# Reading the interface between a minibinder and HmrR

The starting design is a 63-residue minibinder with three helices, and modelling cannot place it on its target with any confidence. That target is HmrR, a helix-turn-helix transcriptional regulator from Actinomycetes.

Target sequence: MTENTANQAATTWTVGEMAERVGVATHVLRHWEDEGLLHPERTAAGYRRYRLDDLVRILAIQHNQRAGMALPEIKAMLDMDNADRHRILEAHLDKLDQLSREIALSRAMTEHALRCRNHDISRCPRFADIVGQVAEEPGHTPDFEQFGVRRDPDGPTA

Starting binder: MSKAEEIVAELEQYAIQKMRERGESEEEIEGMRRLFAYLRRKYPDKEPLFAVGLMLVQAFFLN

Structure prediction before any mutation:
């Protein structure tokens, strides 16, 4: 098959065909239309027809939902006219930055646990150094008390 | 062709269509084809390829 040229240029989908293609129920596509996220063309008889532009938009909506965005946030991301767009996108970036740091910390703790001969990871000097490097303040020990971890096993802190 | 491979091809087709509508040169359009070829080599598993391809299209053409 040539690189989809003939197939893609002419292709439209019914609501049932689109729903099957992207793996959602048909009422989901209708709901997204009611929310202003989709604007499919209509036949003369009033039936929805989805084009390539609609497919790409549907895929973007699905992907952003999997990434943790609610429909109003996704609408703001995909609608350049939204007055709150910049604020919403900055808030999402802040969430992603926080998650990335948490993942990096978990990775560092796991790697250290594999190599550390101390069975109390919180007291290991190399653990403190790794956590400090990951936490943006190298050499600074994070406050483990906010996670319910005592720094000193005999200490009175929670 | 798997469903995921068809969708990646459709993402590439969409990107090229939008570049032509913007009046971008054939050299720039060929650069986009090379980028998708690179992504297919770098991400042999379909799910990461789909995610990166979709994020590319969203960043350049949907915002």
């Amino acid at each position: 098959m040539t690189e989809n040229t003939a197939n893609q240029a002419a292709t439209t989908w019914t609501v049932g065909e689109m729903a099957e293609r992207v793996g959602v129920a048909t009422h989901v596509l209708r709901h997204w239309e009611d929310e202003g996220l989709l604007h499919p063309e209509r036949t003369a008889a009033g039936y929805r027809r989805y084009r390539l532009d609609d497919l790409v938009r549907i895929l973007a909506i699905q992907h952003n939902q999997r990434a943790g965005m609610a429909l109003p946030e996704i609408k703001a991301m995909l609608d350049m006219d939204n007055a709150d767009r910049h604020r919403i996108l900055e808030a999402h970036l802040d969430k992603l930055d926080q998650l990335s740091r948490e993942i990096a910390l978990s990775r560092a703790m796991t790697e250290h646990a594999l190599r550390c001969r101390n069975h109390d990871i919180s007291r290991c000097p190399r653990f403190a150094d790794i956590v400090g490097q990951v936490a943006e303040e190298p050499g600074h020990t994070p406050d483990f008390e906010q996670f319910g971890v005592r720094r000193d096993p005999d200490g009175p802190t929670a | 062709m798997s469903k995921a491979e068809e969708i990646v091809a459709e993402l590439e087709q969409y990107a090229i269509q939008k570049m032509r509508e913007r009046g971008e040169s054939e050299e720039e359009i060929e650069g986009m084809r090379r980028l998708f070829a690179y992504l297919r080599r770098k991400y042999p598993d379909k799910e990461p390829l789909f995610a990166v391809g979709l994020m590319l299209v969203q960043a350049f053409f949907l915002n």

Every structure and binding outcome here comes from computation, not measurement. Substitutions are always in the binder, and each mutant is built on and compared with the baseline, the best design up to that point.

## Mutant 1

The predicted affinity class for E10→L + L11→W is compromised. These neighbours in helix 1 both become more hydrophobic, but the binder still has no reliable placement, so there are no contacts to explain the decline. The starting design remains the baseline.

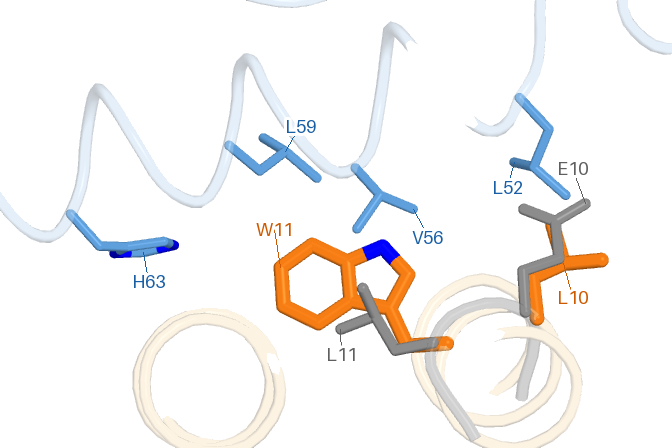
E10→L + L11→W near target L52, V56, L59 and H63, with the old binder laid onto the new pose, old side chains gray, new ones orange and target residues blue. Here and below, any dashes link polar atoms that lie close in one sampled model; the text goes by what most predictions agree on, which may be fewer bonds.

## Mutant 2

Following K3→Q, the binder is expected to hold the target about as tightly as the baseline does. A pose does emerge, in which Q3, early in helix 1, lies against target R21 and hydrogen-bonds to its backbone. That brings no clear advantage, and K3 stays.

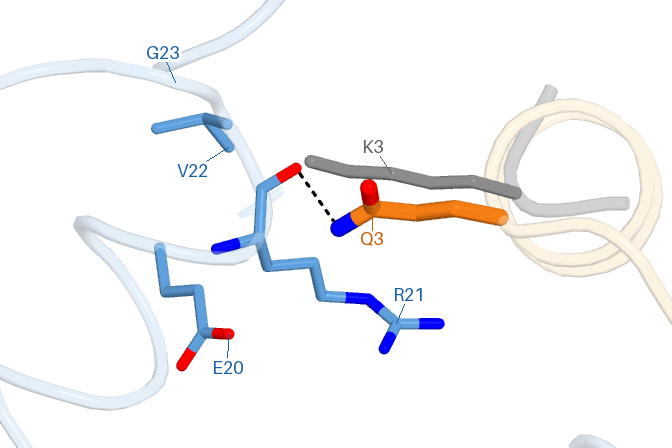
K3→Q beside target E20, R21, V22 and G23.

## Mutant 3

With E10→L + Q17→R, predicted affinity improves. Helix 1 now has a defined seat: L10 nestles among target W13, R21, L52 and L55, and R17, two turns along, forms a salt bridge with target D53. Leucine suits that largely nonpolar patch better than a carboxylate should. It was also present in mutant 1, so either it needs R17 or W11 masked its benefit. Both substitutions enter the baseline.

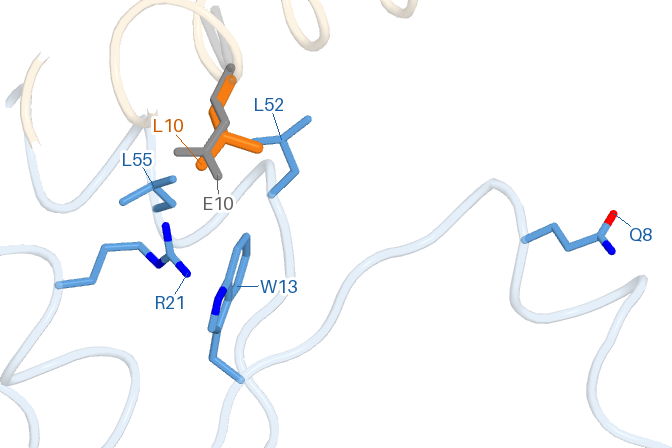
E10→L among target W13, R21, L52 and L55.

## Mutant 4

For L11→Q + L62→V, the predicted affinity class is severely compromised. In the baseline, L11 only grazes target V56 and L59, while L62, at the end of helix 3, rests on target V56 and L78. The mutant has no dependable pose. A polar group at 11 and a shorter side chain at 62 could each weaken hydrophobic packing, and both leucines stay.

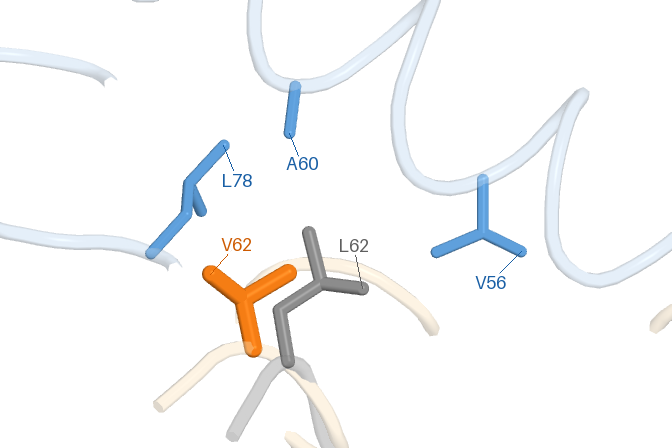
L62→V near target V56, A60 and L78.

## Mutant 5

Following Q13→E, the binder should bind about as tightly as before. Both side chains lie against target L52, probably through the methylene groups they share, which would make the terminal charge unimportant. Binder Q58 picks up a contact with target L78, to no evident benefit. The baseline is unchanged.

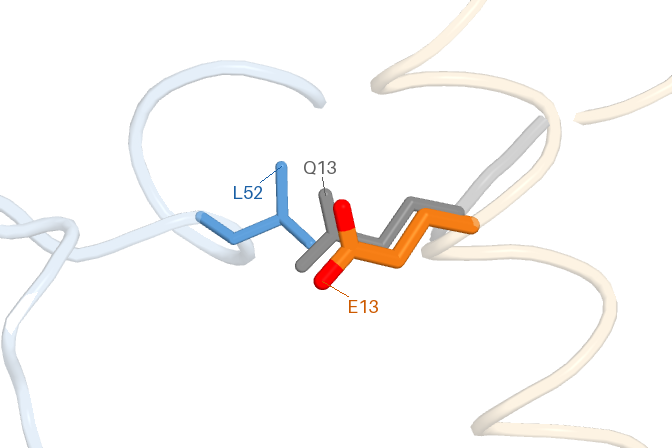
Q13→E beside target L52.

## Mutant 6

Y38→F + L54→I raises predicted affinity. Position 38, in helix 2, has no persistent contact with the target in either form. In helix 3, I54 keeps the leucine's contacts with target L59 and H63 but loses A60. Elsewhere, binder M55 meets target H63 and binder K3 meets target R21, while L10 slips off target W13. This looks like a small reseating, which cannot be assigned to either substitution alone. Both are carried forward.

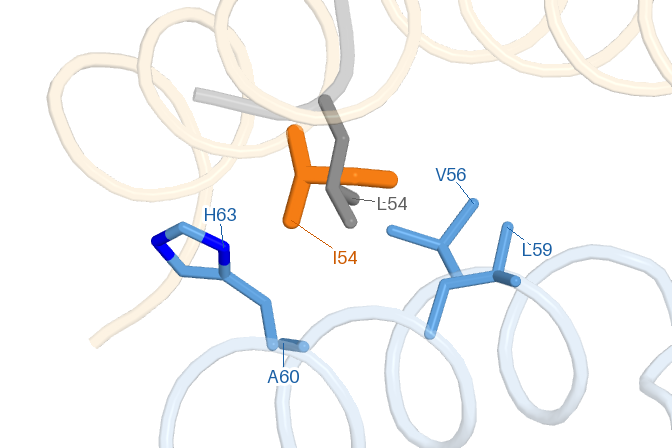
L54→I near target V56, L59, A60 and H63.

## Mutant 7

The predicted affinity class for L10→I + R17→N is compromised. The baseline has L10 against target R21, L52 and L55, and R17 paired with target D53, whereas the mutant cannot be placed reliably. Asparagine is too short and neutral to replace that salt bridge, and β-branched isoleucine may fit the patch less well. Neither is kept.

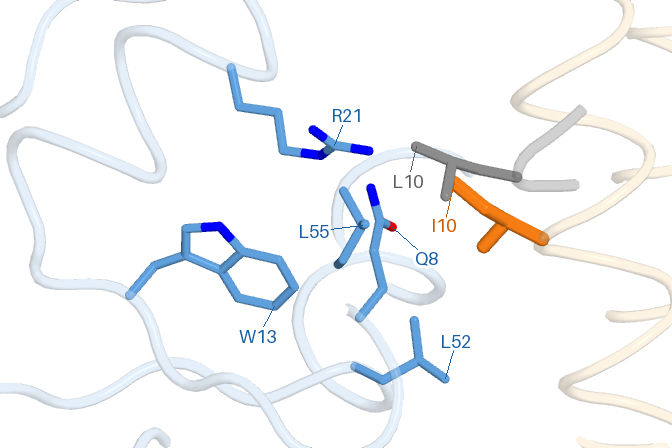
L10→I among target W13, R21, L52 and L55.

## Mutant 8

Following K3→L + Q13→R, the binder is expected to bind far less tightly. K3 had lain along target R21 and donated a hydrogen bond to the backbone of target E20, which a leucine side chain cannot do. Q13 had rested on target L52, where arginine brings extra length and positive charge. With no trustworthy pose, the two effects cannot be separated, and the baseline stands.

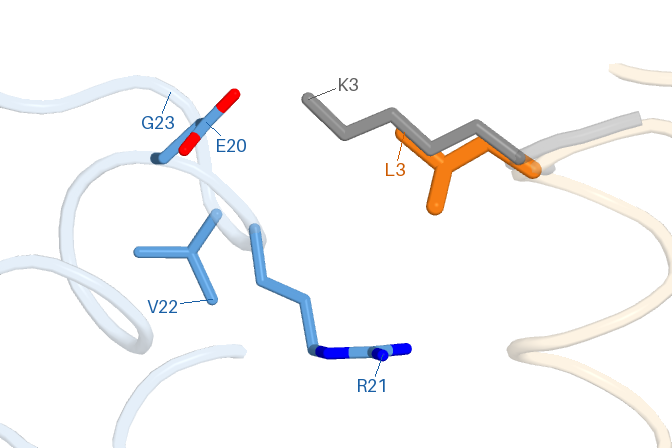
K3→L beside target E20, R21, V22 and G23.

## Mutant 9

With K3→H + Q58→N, predicted affinity worsens. H3 still touches target R21 but loses the hydrogen bond to the E20 backbone. In helix 3, N58 gives up the glutamine's hydrogen bond to target N64 and merely brushes target A60, N64 and L78. Binder L62 also leaves target L78. Both replacements seem too short for their polar partners, and neither is adopted.

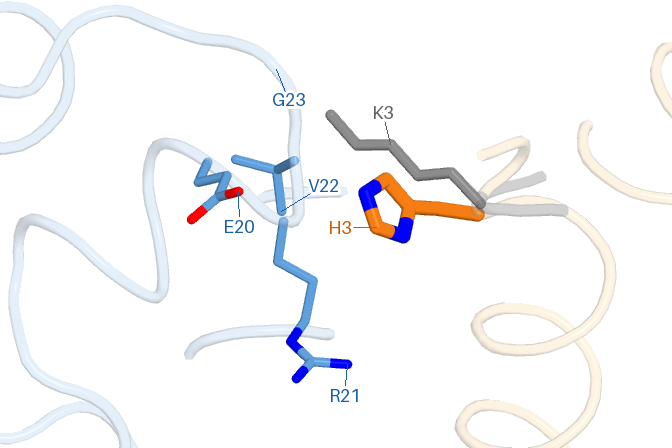
K3→H beside target E20, R21, V22 and G23.

## Mutant 10

The predicted affinity class for M1→P + A51→R + N63→L is improved. The C-terminal N63 had only skimmed target M77, L78, M80 and R85; L63 settles on M77 and makes a backbone hydrogen bond to R85. Binder L10 regains target W13 and I54 gains target A60, though L62 loses target L78.

Position 1 has no lasting target contact before or after. Position 51, in helix 3, trades a faint touch on target H63 for a seemingly unfavorable approach to the like charge of target R66. L63 is the most plausible contributor, but it is not tested alone. All three join the baseline.

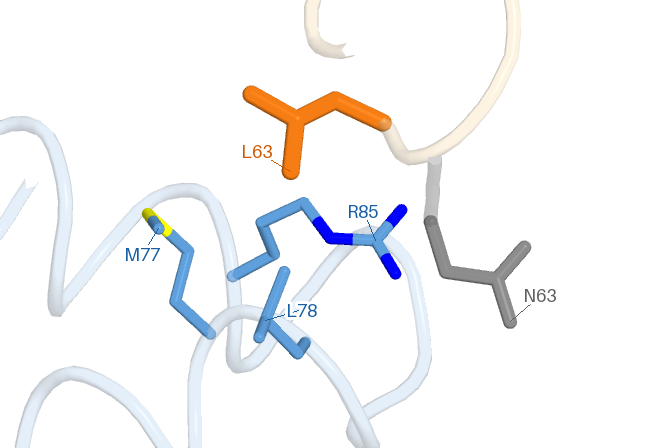
N63→L near target M77, L78 and R85, with the old binder laid onto the new pose.

## Mutant 11

Following F50→A, the binder is predicted to bind more tightly. F50, in helix 3, had leaned on target L59, and alanine makes no stable target contact at all, so the contacts do not explain the gain. Perhaps the ring crowds its neighbours. Because this is a single substitution, the credit does belong to A50, which is retained.

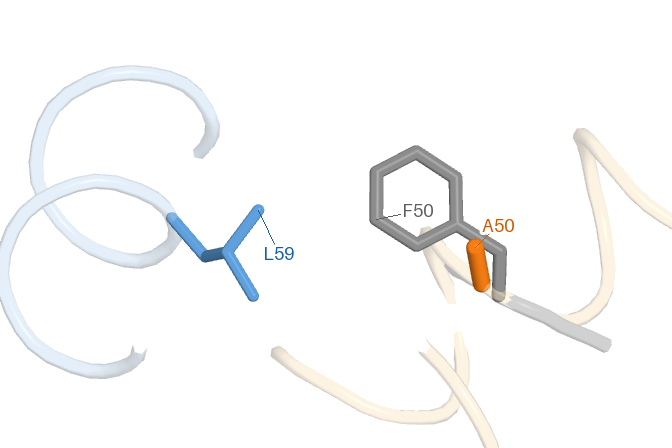
F50→A near target L59.

## Mutant 12

L10→R + L62→F sharply lowers predicted affinity. The baseline sets L10 against target W13 and L52, and L62 against target V56; the mutant has no reliable pose. Arginine brings a charge to a mostly hydrophobic patch bordered by target R21, and phenylalanine may be too bulky at 62. Either could be responsible, and both are discarded.

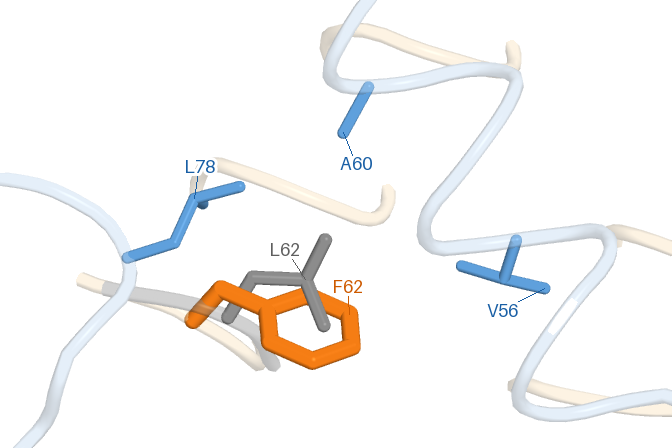
L62→F near target V56, A60 and L78, with the mutant laid onto the baseline's pose.

## Mutant 13

For R51→Y + M55→H, the predicted affinity class is compromised. Binder R51 had been lying against target R66 despite their like charges, as arginines can. Y51 removes that repulsion but also that contact, and rests on target H63 instead. Meanwhile H55 hardly reaches H63, which the flexible methionine had packed against. Lost packing may outweigh the electrostatic relief, and the baseline keeps R51 and M55.

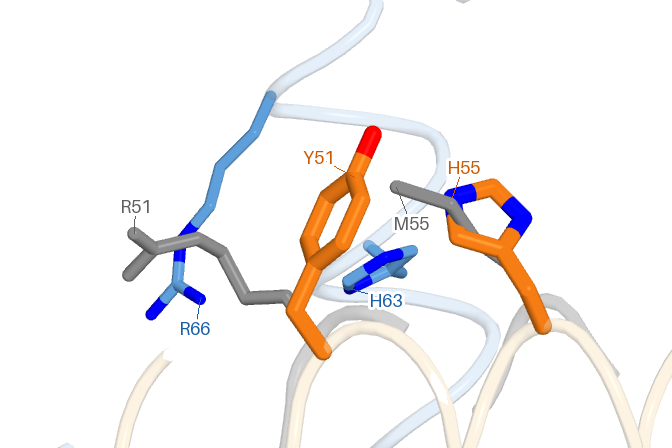
R51→Y + M55→H beside target H63 and R66.

## Mutant 14

Following A9→D, the binder is expected to bind as tightly as the baseline. Although position 9 adjoins L10 in helix 1, neither side chain makes sustained contact with the target, which probably explains why the charge is tolerated. A9 stays.

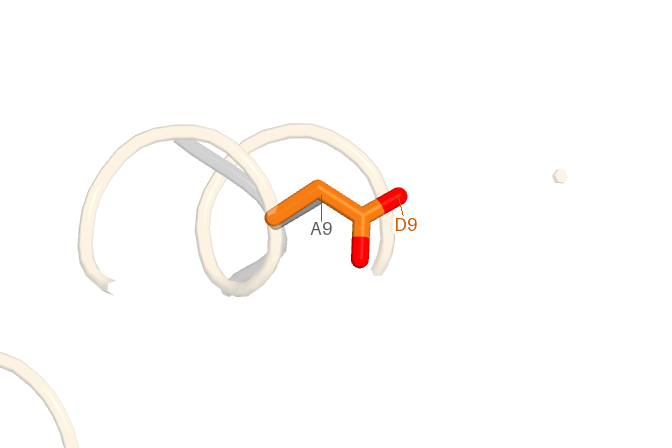
A9→D, with no target residue close enough to be drawn.

## Mutant 15

With R17→K + L63→K, predicted affinity drops steeply. K17 preserves the salt bridge to target D53 but comes close to the positive charge of the target's R51. K63 keeps the backbone hydrogen bond to target R85, yet shifts from target M77 to M80 and puts a cation in R85's neighbourhood. Retaining both polar links is apparently not enough, and neither lysine is kept.

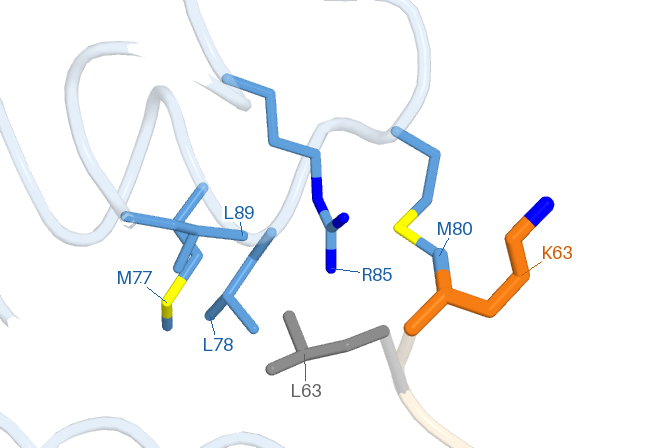
L63→K among target M77, L78, M80, R85 and L89.

## Mutant 16

The predicted affinity class for Q13→E + P48→L is improved. E13 lies on target L52 just as glutamine did, and position 48, early in helix 3, stays without a regular target contact, so the contacts offer no explanation. Q13→E alone was neutral in mutant 5, which points toward L48, perhaps through an effect on the helix, but the baseline has changed since then. Both are carried forward.

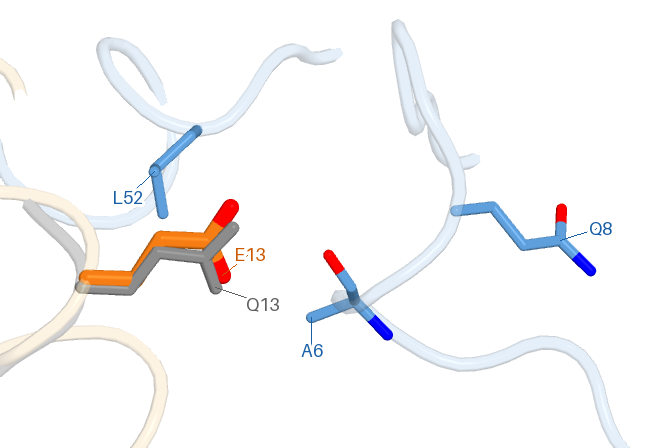
Q13→E near target A6, Q8 and L52.

## Mutant 17

Following R51→M + L63→R, the binder is predicted to bind much less tightly. In the baseline, R51 lies against target R66, and L63 rests on target M77 and R85 while hydrogen-bonding to R85 through its backbone. The mutant cannot be positioned with confidence. As in mutant 15, a cation near R85 is a reasonable suspect, although M51 may contribute. The baseline holds.

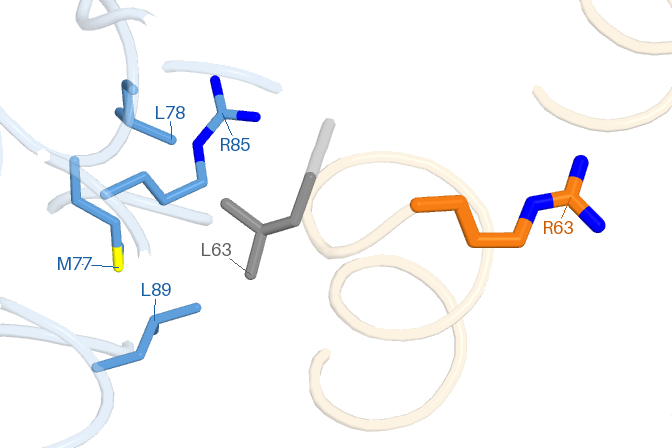
L63→R near target M77, L78, R85 and L89, with the mutant laid onto the baseline's pose.

## Mutant 18

E6→D + L11→G worsens predicted affinity by a wide margin. E6, in helix 1, forms a salt bridge with target R21, which the shorter aspartate scarcely reaches. G11 loses the leucine's contact with target L59, and glycine tends to destabilize helices as well. Binder I54 also comes away from target A60. Neither substitution is retained.

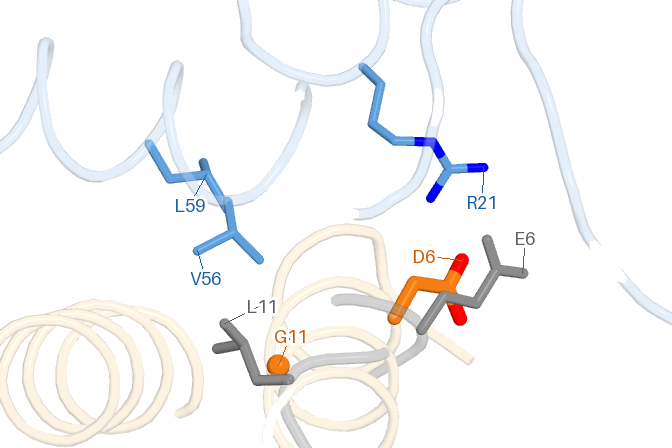
E6→D + L11→G near target R21, V56 and L59.

## Mutant 19

For Y14→F + R17→Y + L62→Q, the predicted affinity class is severely compromised. F14, in helix 1, keeps the tyrosine's contacts with target L52, D53 and V56. Y17, however, forfeits the D53 salt bridge, and Q62 leaves target V56 to graze target L78 and M80.

The disturbance spreads: K3 loses a salt bridge to target E20, L10 leaves target W13, and L63 leaves target M77. Binder L11 and L63 now reach target V56, and L63 makes a backbone hydrogen bond to target R57, but these evidently do not compensate. The changes at 17 and 62 are the likelier causes, and all three are dropped.

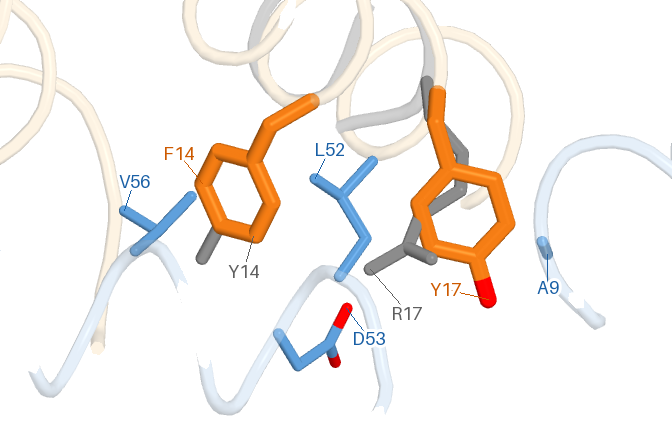
Y14→F + R17→Y near target L52, D53 and V56.

## The resulting design

The best design overall is mutant 16, which carries M1→P + E10→L + Q13→E + Q17→R + Y38→F + P48→L + F50→A + A51→R + L54→I + N63→L. It has a confidently modelled interface and is predicted to bind far better than the start.

Final binder: PSKAEEIVALLEEYAIRKMRERGESEEEIEGMRRLFAFLRRKYPDKELLARVGIMLVQAFFLL

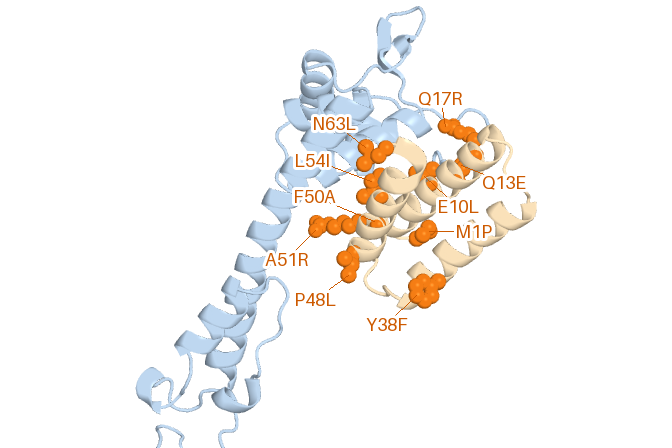
The final complex, with the target pale blue, the binder pale orange and side chains that differ from the start shown as orange spheres.

## What HmrR wants from a binder

The predictions favor two helices laid over the hydrophobic surface around target L52, L55, V56 and L59, with charged partners at its rim. On binder helix 1, that means leucine at 10 for the patch beside target W13, aliphatic side chains at 7 and 11 for target L59, and an aromatic at 14 over target L52 and V56. Long charged side chains complete this face: K3 for target E20, E6 for target R21 and R17 for target D53. Position 13 accepts glutamine or glutamate.

On helix 3, the models favor I54 and M55 against target H63, a glutamine at 58 long enough to reach target N64, and leucine at 62 on target V56. The terminal L63 covers target M77 and hydrogen-bonds to target R85 through its backbone. Alanine is preferred to phenylalanine at 50, and R51 is accommodated beside target R66 despite its charge.

The predictions argue against shortening the polar side chains at 6, 17 and 58, placing positive charge at 10 or 63, and replacing the leucines at 11 and 62. Those warnings all come from mutants with several substitutions, so each is an inference about the individual position.